The target was a conserved domain protein from Bacteroidales: MKITTEMARYIWSIIAANPSLSMSWGVDTDSFVCSDDALEFHIQGFLHIGNVRVTYIEGVDLFQVSLYDEEGNEVKRIDDVYLDNLAEVIDQNVENYLVEDYNAKVMNYILGL

The starting binder was an antibody variable fragment: VH: QVQLQESGPGLVKPSETLSLTCTVSGFSISGQFWHWVRQAPGKGLEWLGVIADEDYTEYNTPFTSRLTISVDTSKNQFSLKLSSVTAADTAVYYCARWQSHALDHWGQGTLVTVSS VL: EIVLTQSPDFQSVTPKEKVTITCRASQSVSRRLHWYQQKPDQSPKLLIKHATTLQSGIPSRFSGSGSGTDFTLTINSLEAEDAATYYCQQSVSSESTFGQGTKLEIK

Predicted complex (target, then binder):
Amino acid sequence: MKITTEMARYIWSIIAANPSLSMSWGVDTDSFVCSDDALEFHIQGFLHIGNVRVTYIEGVDLFQVSLYDEEGNEVKRIDDVYLDNLAEVIDQNVENYLVEDYNAKVMNYILGL
Amino acid sequence: QVQLQESGPGLVKPSETLSLTCTVSGFSISGQFWHWVRQAPGKGLEWLGVIADEDYTEYNTPFTSRLTISVDTSKNQFSLKLSSVTAADTAVYYCARWQSHALDHWGQGTLVTVSS
Amino acid sequence: EIVLTQSPDFQSVTPKEKVTITCRASQSVSRRLHWYQQKPDQSPKLLIKHATTLQSGIPSRFSGSGSGTDFTLTINSLEAEDAATYYCQQSVSSESTFGQGTKLEIK
């Protein structure tokens, strides 16, 4: 599946600039859903399994991150996300609190989190 | 629809460099994670490494000094070079696509024999 | 490094029997454990991802269970075409690893 809107390509370019993070989330690139202001995709993260939607909020020039469970229910929403924090905010909510240390991500799995 | 095909010489002399290419069709190589895995005759599967782009590669620890994985997006290909080979490097080499933590599509594999 | 240990290494089995194969991880891998089937002279084929999710086109006699360190692949009524080597794989670390394999042969 291709990313078909300009905003969705921009959002993905921000996320893909951190390949170690997006790989750790288990992104399914066949799951991309695009709109004029958003990109949505499925992940298999340690803290969240389901869809992540990143929406650009033009009026404030900031992003919103929404997490959906496998049934499609929104289970979390993070407002006012800055561009330079986007990948880190997603990572802290779907995979790991320690964004710089992959060994910390492995330790979280050892603790059964 | 995604298809992967390994290509390269089937015979390599000891101390030389093993060089293989994986051609991807039915899917763009960009923005994805691409793996190399090998299997010595009668042995199990051994992960070699992954590439996402020219700036992101990870290699299995024993191979870090000998292994280079590269990508050519204009040809929709990624490649493996393994230097200073010995008979222990004789194996079937597979390329594979990573999705959602798993390797969901594999090439047919190509046998590379290291022999004088 | 996370080591995956499969049991048994080899099993000769009778058609229609239930077969179980185990995979034990040296550290928790949560649900990031995947199963592959490799028939003679063929590439590996993904059977089950994320411990329990059966891939499209895979017969329902295959199932997976477990989380953390102990995982099981079950073939509920073995068919002759299931003669193959089975591998588990973890994807929790950047250095992905495979189990040593379990070879099933039909008596």
């Amino acid at each position: 599946m291709k990313i078909t809107t300009e905003m969705a390509r921009y959002i993905w370019s921000i996320i893909a600039a951190n390949p170690s993070l997006s790989m750790s989330w288990g992104v399914d690139t066949d799951s991309f859903v695009c709109s004029d202001d958003a990109l949505e995709f499925h992940i298999q993260g340690f803290l969240h399994i389901g869809n992540v939607r990143v929406t650009y909020i033009e009026g404030v020039d900031l992003f919103q991150v929404s997490l959906y469970d496998e049934e499609g229910n929104e289970v979390k929403r993070i407002d006012d996300v800055y561009l330079d924090n986007l990948a880190e905010v997603i990572d802290q909510n779907v995979e790991n609190y320690l964004v710089e240390d992959y060994n910390a991500k492995v330790m979280n799995y050892i603790l059964g989190l | 629809q995604v298809q992967l095909q390994e290509s390269g010489p089937g015979l390599v002399k000891p101390s030389e460099t093993l060089s293989l290419t994986c051609t991807v069709s039915g899917f763009s190589i960009s923005g994805q994670f691409w793996h190399w895995v090998r299997q010595a005759p009668g042995k199990g599967l051994e992960w070699l490494g992954v590439i996402a782009d020219e700036d992101y590669t990870e290699y299995n620890t024993p191979f870090t000094s000998r292994l280079t994985i590269s990508v050519d997006t204009s040809k929709n290909q990624f490649s493996l070079k393994l230097s200073s080979v010995t008979a222990a490097d004789t194996a079937v080499y597979y390329c594979a696509r990573w999705q959602s933590h798993a390797l969901d599509h594999w090439g047919q594999g190509t046998l590379v024999t290291v022999s004088s | 490094e996370i080591v995956l240990t499969q049991s048994p290494d080899f099993q000769s089995v009778t058609p229609k029997e239930k077969v179980t194969i185990t995979c034990r991880a040296s550290q928790s891998v949560s649900r990031r454990l995947h199963w592959y089937q490799q028939k003679p002279d063929q590439s590996p084929k993904l059977l089950i991802k994320h411990a329990t999710t059966l891939q499209s086109g895979i017969p329902s006699r295959f199932s997976g269970s477990g989380s953390g360190t102990d995982f099981t692949l079950t073939i509920n009524s073995l068919e002759a075409e299931d003669a193959a080597t089975y591998y588990c794989q973890q994807s929790v670390s950047s250095e992905s690893t495979f189990g040593q394999g379990t070879k099933l042969e039909i008596k």

The site centred on target residues Pro19 to Asp30, where helices flank a short loop, along with the target's Trp12, Gln44, Phe46 and Glu95. Numbering is sequential along each chain. Every structure and outcome here was predicted by a model, and none was measured.

The first trial changed heavy-chain tryptophan 98 to histidine and histidine 101 to tryptophan. Trp98 had rested against target Met23 and Gly26, while His101 hydrogen-bonded to the target backbone at Gly26 and Gln44. Computed binding fell sharply. The model could not place the antibody reliably, leaving no contacts to explain the loss.

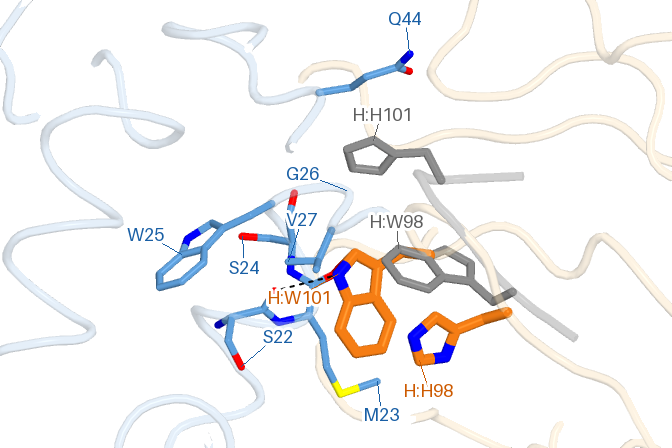
Heavy-chain tryptophan 98 to histidine and histidine 101 to tryptophan near target Met23, Gly26 and Gln44, with old side chains gray, new ones orange and the target blue. Each close-up shows one of several predicted models, with close polar atoms joined by dashes; some don't hold up in repeat predictions, and the text doesn't count them.

Next came heavy-chain aspartate 53 to asparagine and glutamine 99 to asparagine. Asp53 had grazed target Pro19, and Gln99 had touched target Asp28 and hydrogen-bonded to Thr29. This variant was predicted to bind more tightly and became the parent, the base for further mutations. Asn53 stayed peripheral, but Asn99 kept the Thr29 bonds and also bonded to Asp28. The shorter amide probably fitted better, though neither mutation was tried alone.

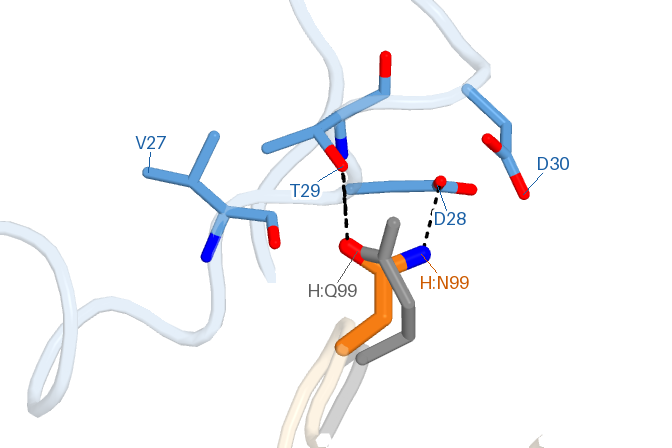
Heavy-chain glutamine 99 to asparagine beside target Asp28 and Thr29.

The third trial took light-chain serine 30 to tyrosine and arginine 32 to glutamate. Both original residues touched target Phe46, and Arg32 also made a salt bridge to target Glu95 and bonded to the Ser24 and Gln44 backbone. The pair badly underperformed in silico. Tyr30 still met Phe46, but Glu32 only brushed Gln44. An acid can replace neither arginine's charge nor its hydrogen-bond donors, which likely mattered.

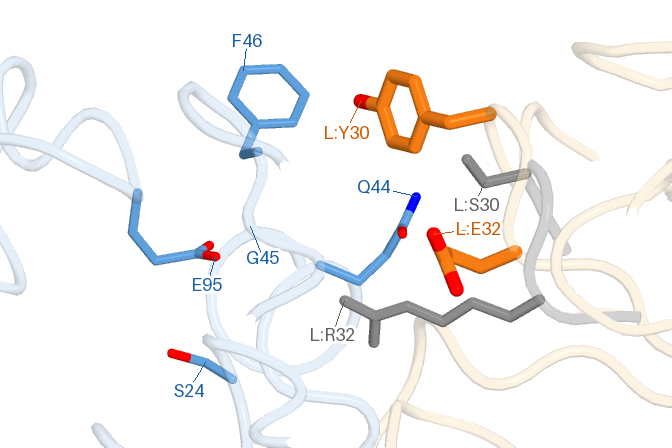
Light-chain serine 30 to tyrosine and arginine 32 to glutamate near target Phe46 and Glu95.

Heavy-chain histidine 101 to isoleucine and light-chain arginine 32 to tryptophan replaced residues that both contacted target Ser24 and Gln44. By the model, binding became far less likely. No dependable pose emerged, perhaps because both polar anchors were gone.

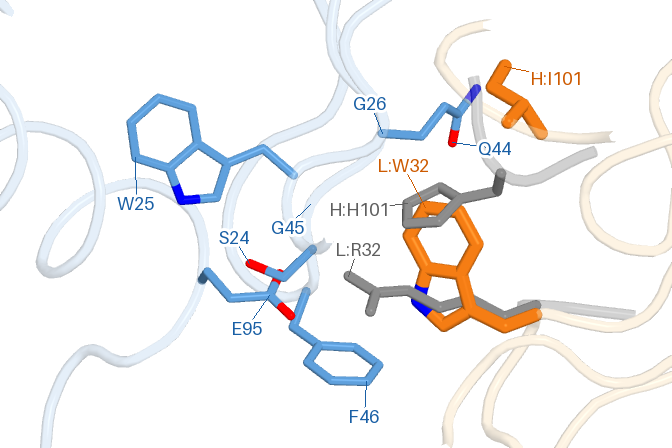
Heavy-chain histidine 101 to isoleucine and light-chain arginine 32 to tryptophan, overlaid on the parent's pose near target Ser24, Gln44 and Glu95.

The fifth trial paired heavy-chain tryptophan 98 to glutamine, at the contact with target Met23 and Gly26, with light-chain serine 30 to glycine, at target Phe46. Computed binding hardly moved, and the parent stayed. Gln98 still touched Met23, while Gly30 made no lasting contact, suggesting that neither original side chain was essential.

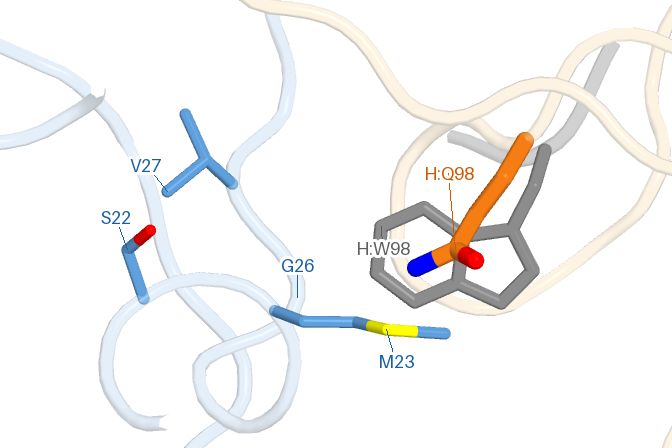
Heavy-chain tryptophan 98 to glutamine near target Met23 and Gly26.

Heavy-chain tyrosine 56 to phenylalanine was then combined with tryptophan 98 to glutamate. Tyr56 had covered target Pro19 and Ser20 and shared Met23 with Trp98. The variant was predicted to bind much more weakly. Phe56 kept its packing, but Glu98 scarcely reached Met23. A negative charge beside that greasy side chain was the likelier problem.

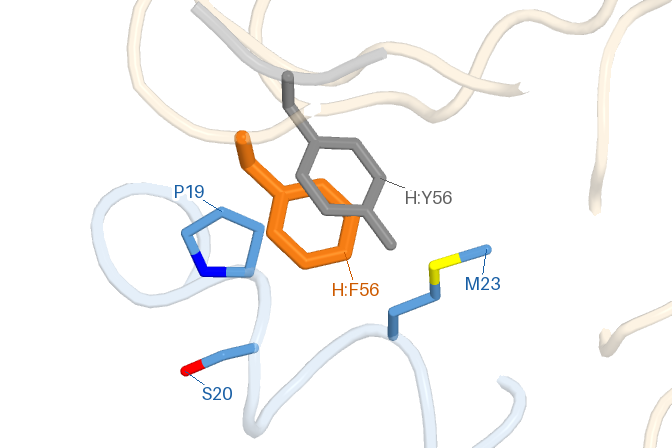
Heavy-chain tyrosine 56 to phenylalanine beside target Pro19, Ser20 and Met23.

The seventh trial changed heavy-chain glycine 31 to methionine and asparagine 99 to histidine. Gly31 had skimmed target Met1, Trp12 and Thr29, and Asn99 had bonded to target Asp28 and Thr29. The pair roughly tied with the parent in silico and was not kept. In a shifted pose, Met31 reached target Thr4, Trp12, Phe32 and Leu39, while His99 lacked the Thr29 bonds. Gains and losses may have cancelled.

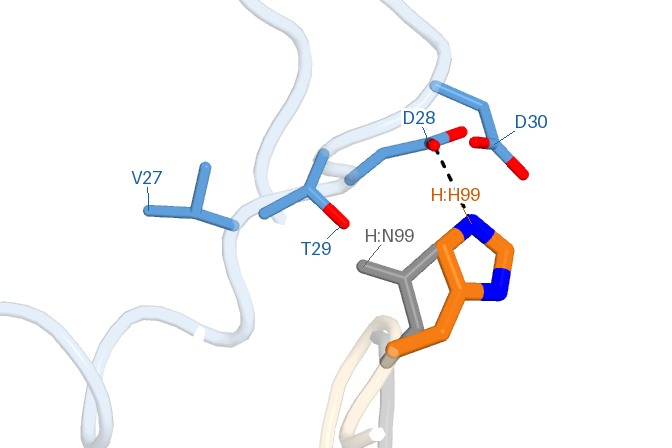
Heavy-chain asparagine 99 to histidine near target Asp28, Thr29 and Asp30.

Heavy-chain tryptophan 98 to leucine and aspartate 104 to lysine followed. Trp98 had lain against target Met23 and Gly26, and Asp104 sat near the similarly charged target Asp30. Predicted binding was about the same, so the parent remained. Leu98 held Met23 and Lys104 formed a salt bridge with Asp30, but heavy-chain Arg97 lost its own bridge there, plausibly an even trade.

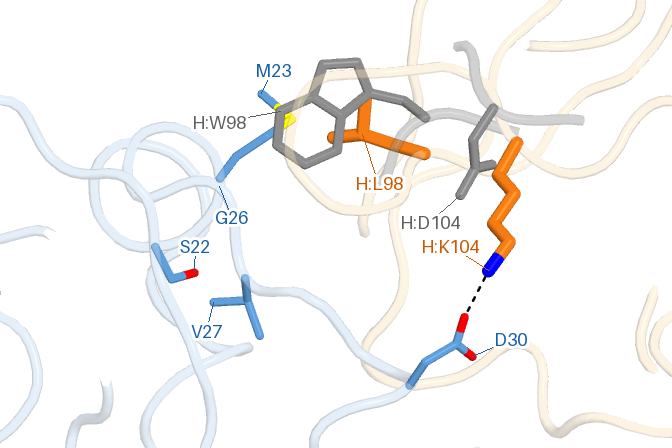
Heavy-chain tryptophan 98 to leucine and aspartate 104 to lysine near target Met23 and Asp30.

The ninth trial took heavy-chain tryptophan 98 to methionine and histidine 101 to tyrosine. Both old rings touched target Gly26, and His101 also reached target Ser24 and Gln44. Computed binding went down steeply. Met98 met target Met23, and Tyr101 bonded to the target backbone from Ser24 to Gly26 but left Gln44. These contacts did not readily explain so large a drop.

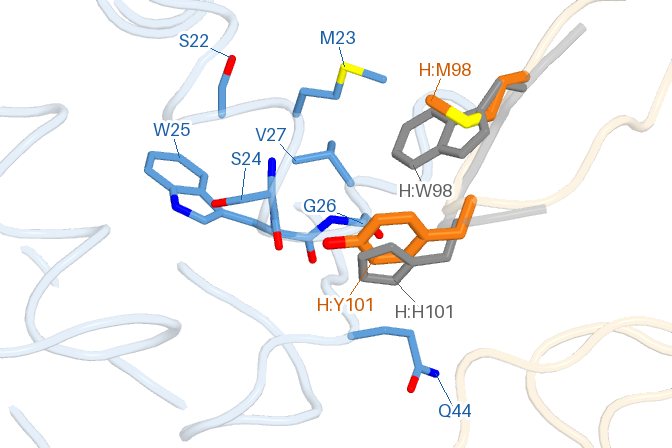
Heavy-chain tryptophan 98 to methionine and histidine 101 to tyrosine near target Met23, Gly26 and Gln44.

Another trial combined heavy-chain phenylalanine 33 to tyrosine with tryptophan 98 to methionine. Phe33 had leaned on target Pro19 and, like Trp98, on Met23. This design outperformed the parent in silico and replaced it. Both new residues touched Met23, and Tyr33 hydrogen-bonded to target Ser22 and the Met23 backbone. The added hydroxyl may have helped, though its effect was not isolated. Met98's presence here also pointed to Tyr101 as the previous trial's liability.

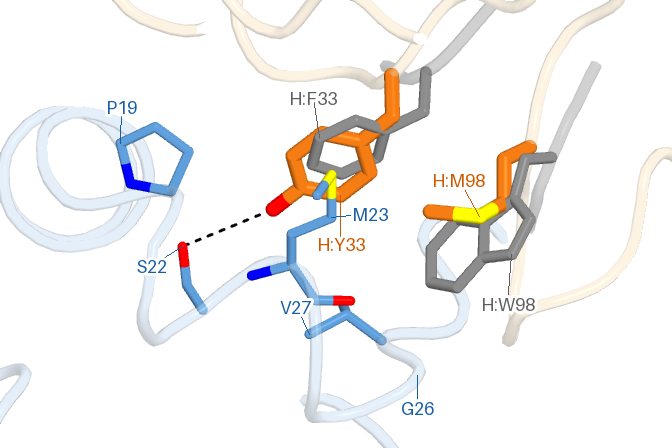
Heavy-chain phenylalanine 33 to tyrosine and tryptophan 98 to methionine beside target Ser22 and Met23.

The eleventh trial made heavy-chain glycine 31 to methionine and light-chain arginine 32 to tyrosine mutations. Gly31's backbone had bonded to target Trp12, while Arg32 held target Ser24, Gln44 and Glu95. The model rated binding less likely. The pose shifted, with Met31 nestling among target Trp12, Phe32 and Leu39 and light-chain Tyr32 bonding to the target's Phe46 backbone. Since Met31 had been tolerated earlier, losing arginine was the likelier cause.

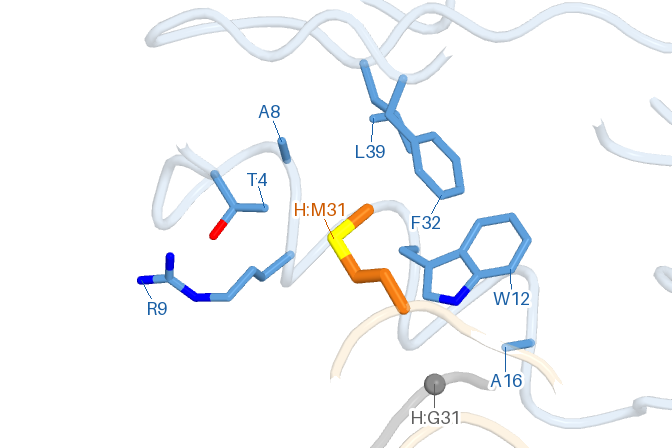
Heavy-chain glycine 31 to methionine near target Trp12, Phe32 and Leu39.

Heavy-chain tyrosine 56 to tryptophan came with serine 100 to arginine. Tyr56 had covered target Pro19, Ser20 and Met23, while Ser100 touched target Asp28 and bonded backbone to backbone with Val27. Much weaker binding was predicted. Yet those contacts survived, and Arg100 added a salt bridge to Asp28 and a bond to target His42. The extra bulk may have disturbed neighbours, since heavy-chain Val50 and His101 lost packing on target Met23 and Gln44, respectively.

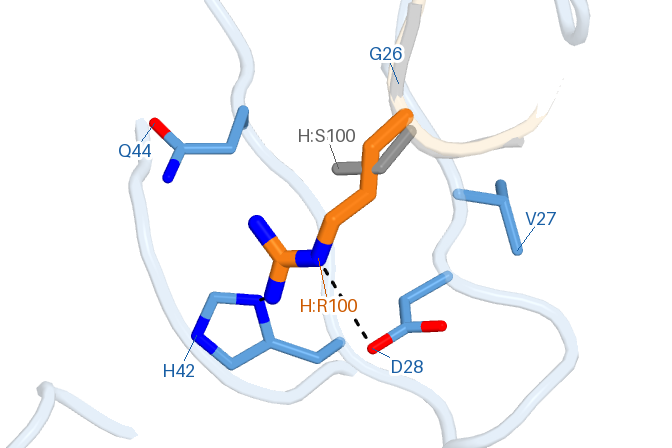
Heavy-chain serine 100 to arginine near target Val27, Asp28 and His42.

The thirteenth trial changed heavy-chain tyrosine 33 to leucine and histidine 101 to asparagine. Tyr33 had bonded to target Ser22 and Met23, and His101 to target Ser24 and Gly26. The variant underperformed by a wide margin in silico. Leu33 touched Met23 without hydrogen bonds, while Asn101 bonded to the target backbone without histidine's packing. Heavy-chain Val50, Tyr56 and Met98 all lost Met23, suggesting a looser fit overall.

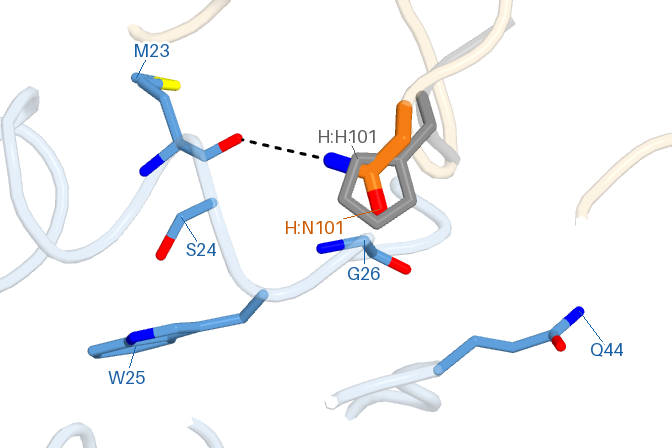
Heavy-chain histidine 101 to asparagine near target Met23, Ser24 and Gly26.

Heavy-chain tyrosine 33 to proline was paired with light-chain valine 92 to phenylalanine. Tyr33 had engaged target Ser22 and Met23, and Val92 had touched target Phe46. Computed binding stayed about level, and the parent was retained. Pro33 still met Met23, and Phe92 met Phe46. Either tyrosine's hydrogen bonds were dispensable or the larger light-chain residue compensated.

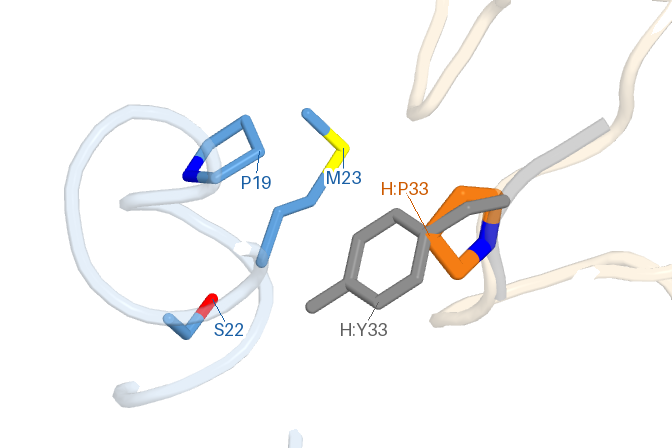
Heavy-chain tyrosine 33 to proline near target Pro19, Ser22 and Met23.

The fifteenth trial took heavy-chain arginine 97 to lysine and light-chain arginine 32 to tryptophan. Arg97 had only grazed target Thr29 and Asp30 in this parent, whereas Arg32 held target Ser24, Gln44, Phe46 and Glu95. The result was far less likely to bind, by the model. Lys97 bonded to Thr29, but Trp32 merely rested on Gln44, again implicating the loss of the light-chain arginine.

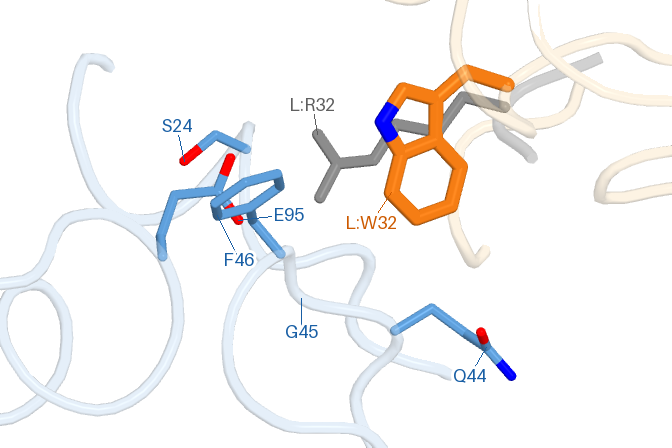
Light-chain arginine 32 to tryptophan near target Gln44, Phe46 and Glu95.

The best design came from the tenth trial and far outperformed the start in silico. It carried heavy-chain Tyr33, Asn53, Met98 and Asn99: VH: QVQLQESGPGLVKPSETLSLTCTVSGFSISGQYWHWVRQAPGKGLEWLGVIANEDYTEYNTPFTSRLTISVDTSKNQFSLKLSSVTAADTAVYYCARMNSHALDHWGQGTLVTVSS VL: EIVLTQSPDFQSVTPKEKVTITCRASQSVSRRLHWYQQKPDQSPKLLIKHATTLQSGIPSRFSGSGSGTDFTLTINSLEAEDAATYYCQQSVSSESTFGQGTKLEIK

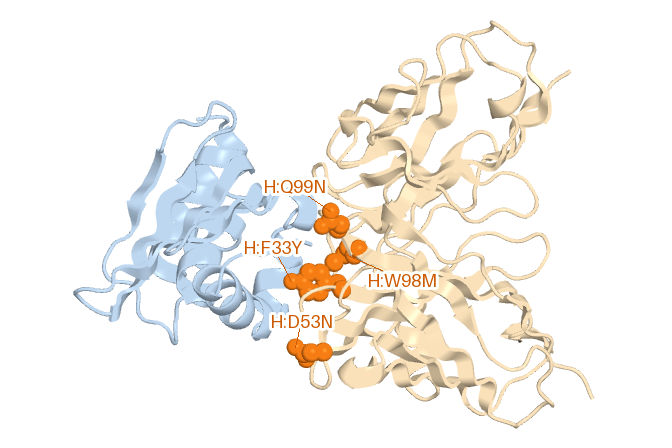
The whole final complex, with the target pale blue, the binder pale orange and side chains that differ from the start as orange spheres.

Against this target, the predictions favored keeping two anchors. Light-chain position 32 suited arginine, which paired with target Glu95 and donated bonds to the target backbone. Heavy-chain position 101 suited histidine, which combined backbone bonds with packing around target Ser24, Gly26 and Gln44. Every variant replacing either had lower computed binding, although each carried a second mutation.

Elsewhere on the heavy chain, the model favored a short amide at 99 facing target Asp28 and Thr29, and uncharged packing around target Met23, with tyrosines at 33 and 56 and methionine at 98. Positions 33 and 98 allowed some variety. The predictions argued against an acid at 98 and against enlarging 56 and 100 together, and new contacts generally brought no computed gain when they came at an anchor's expense.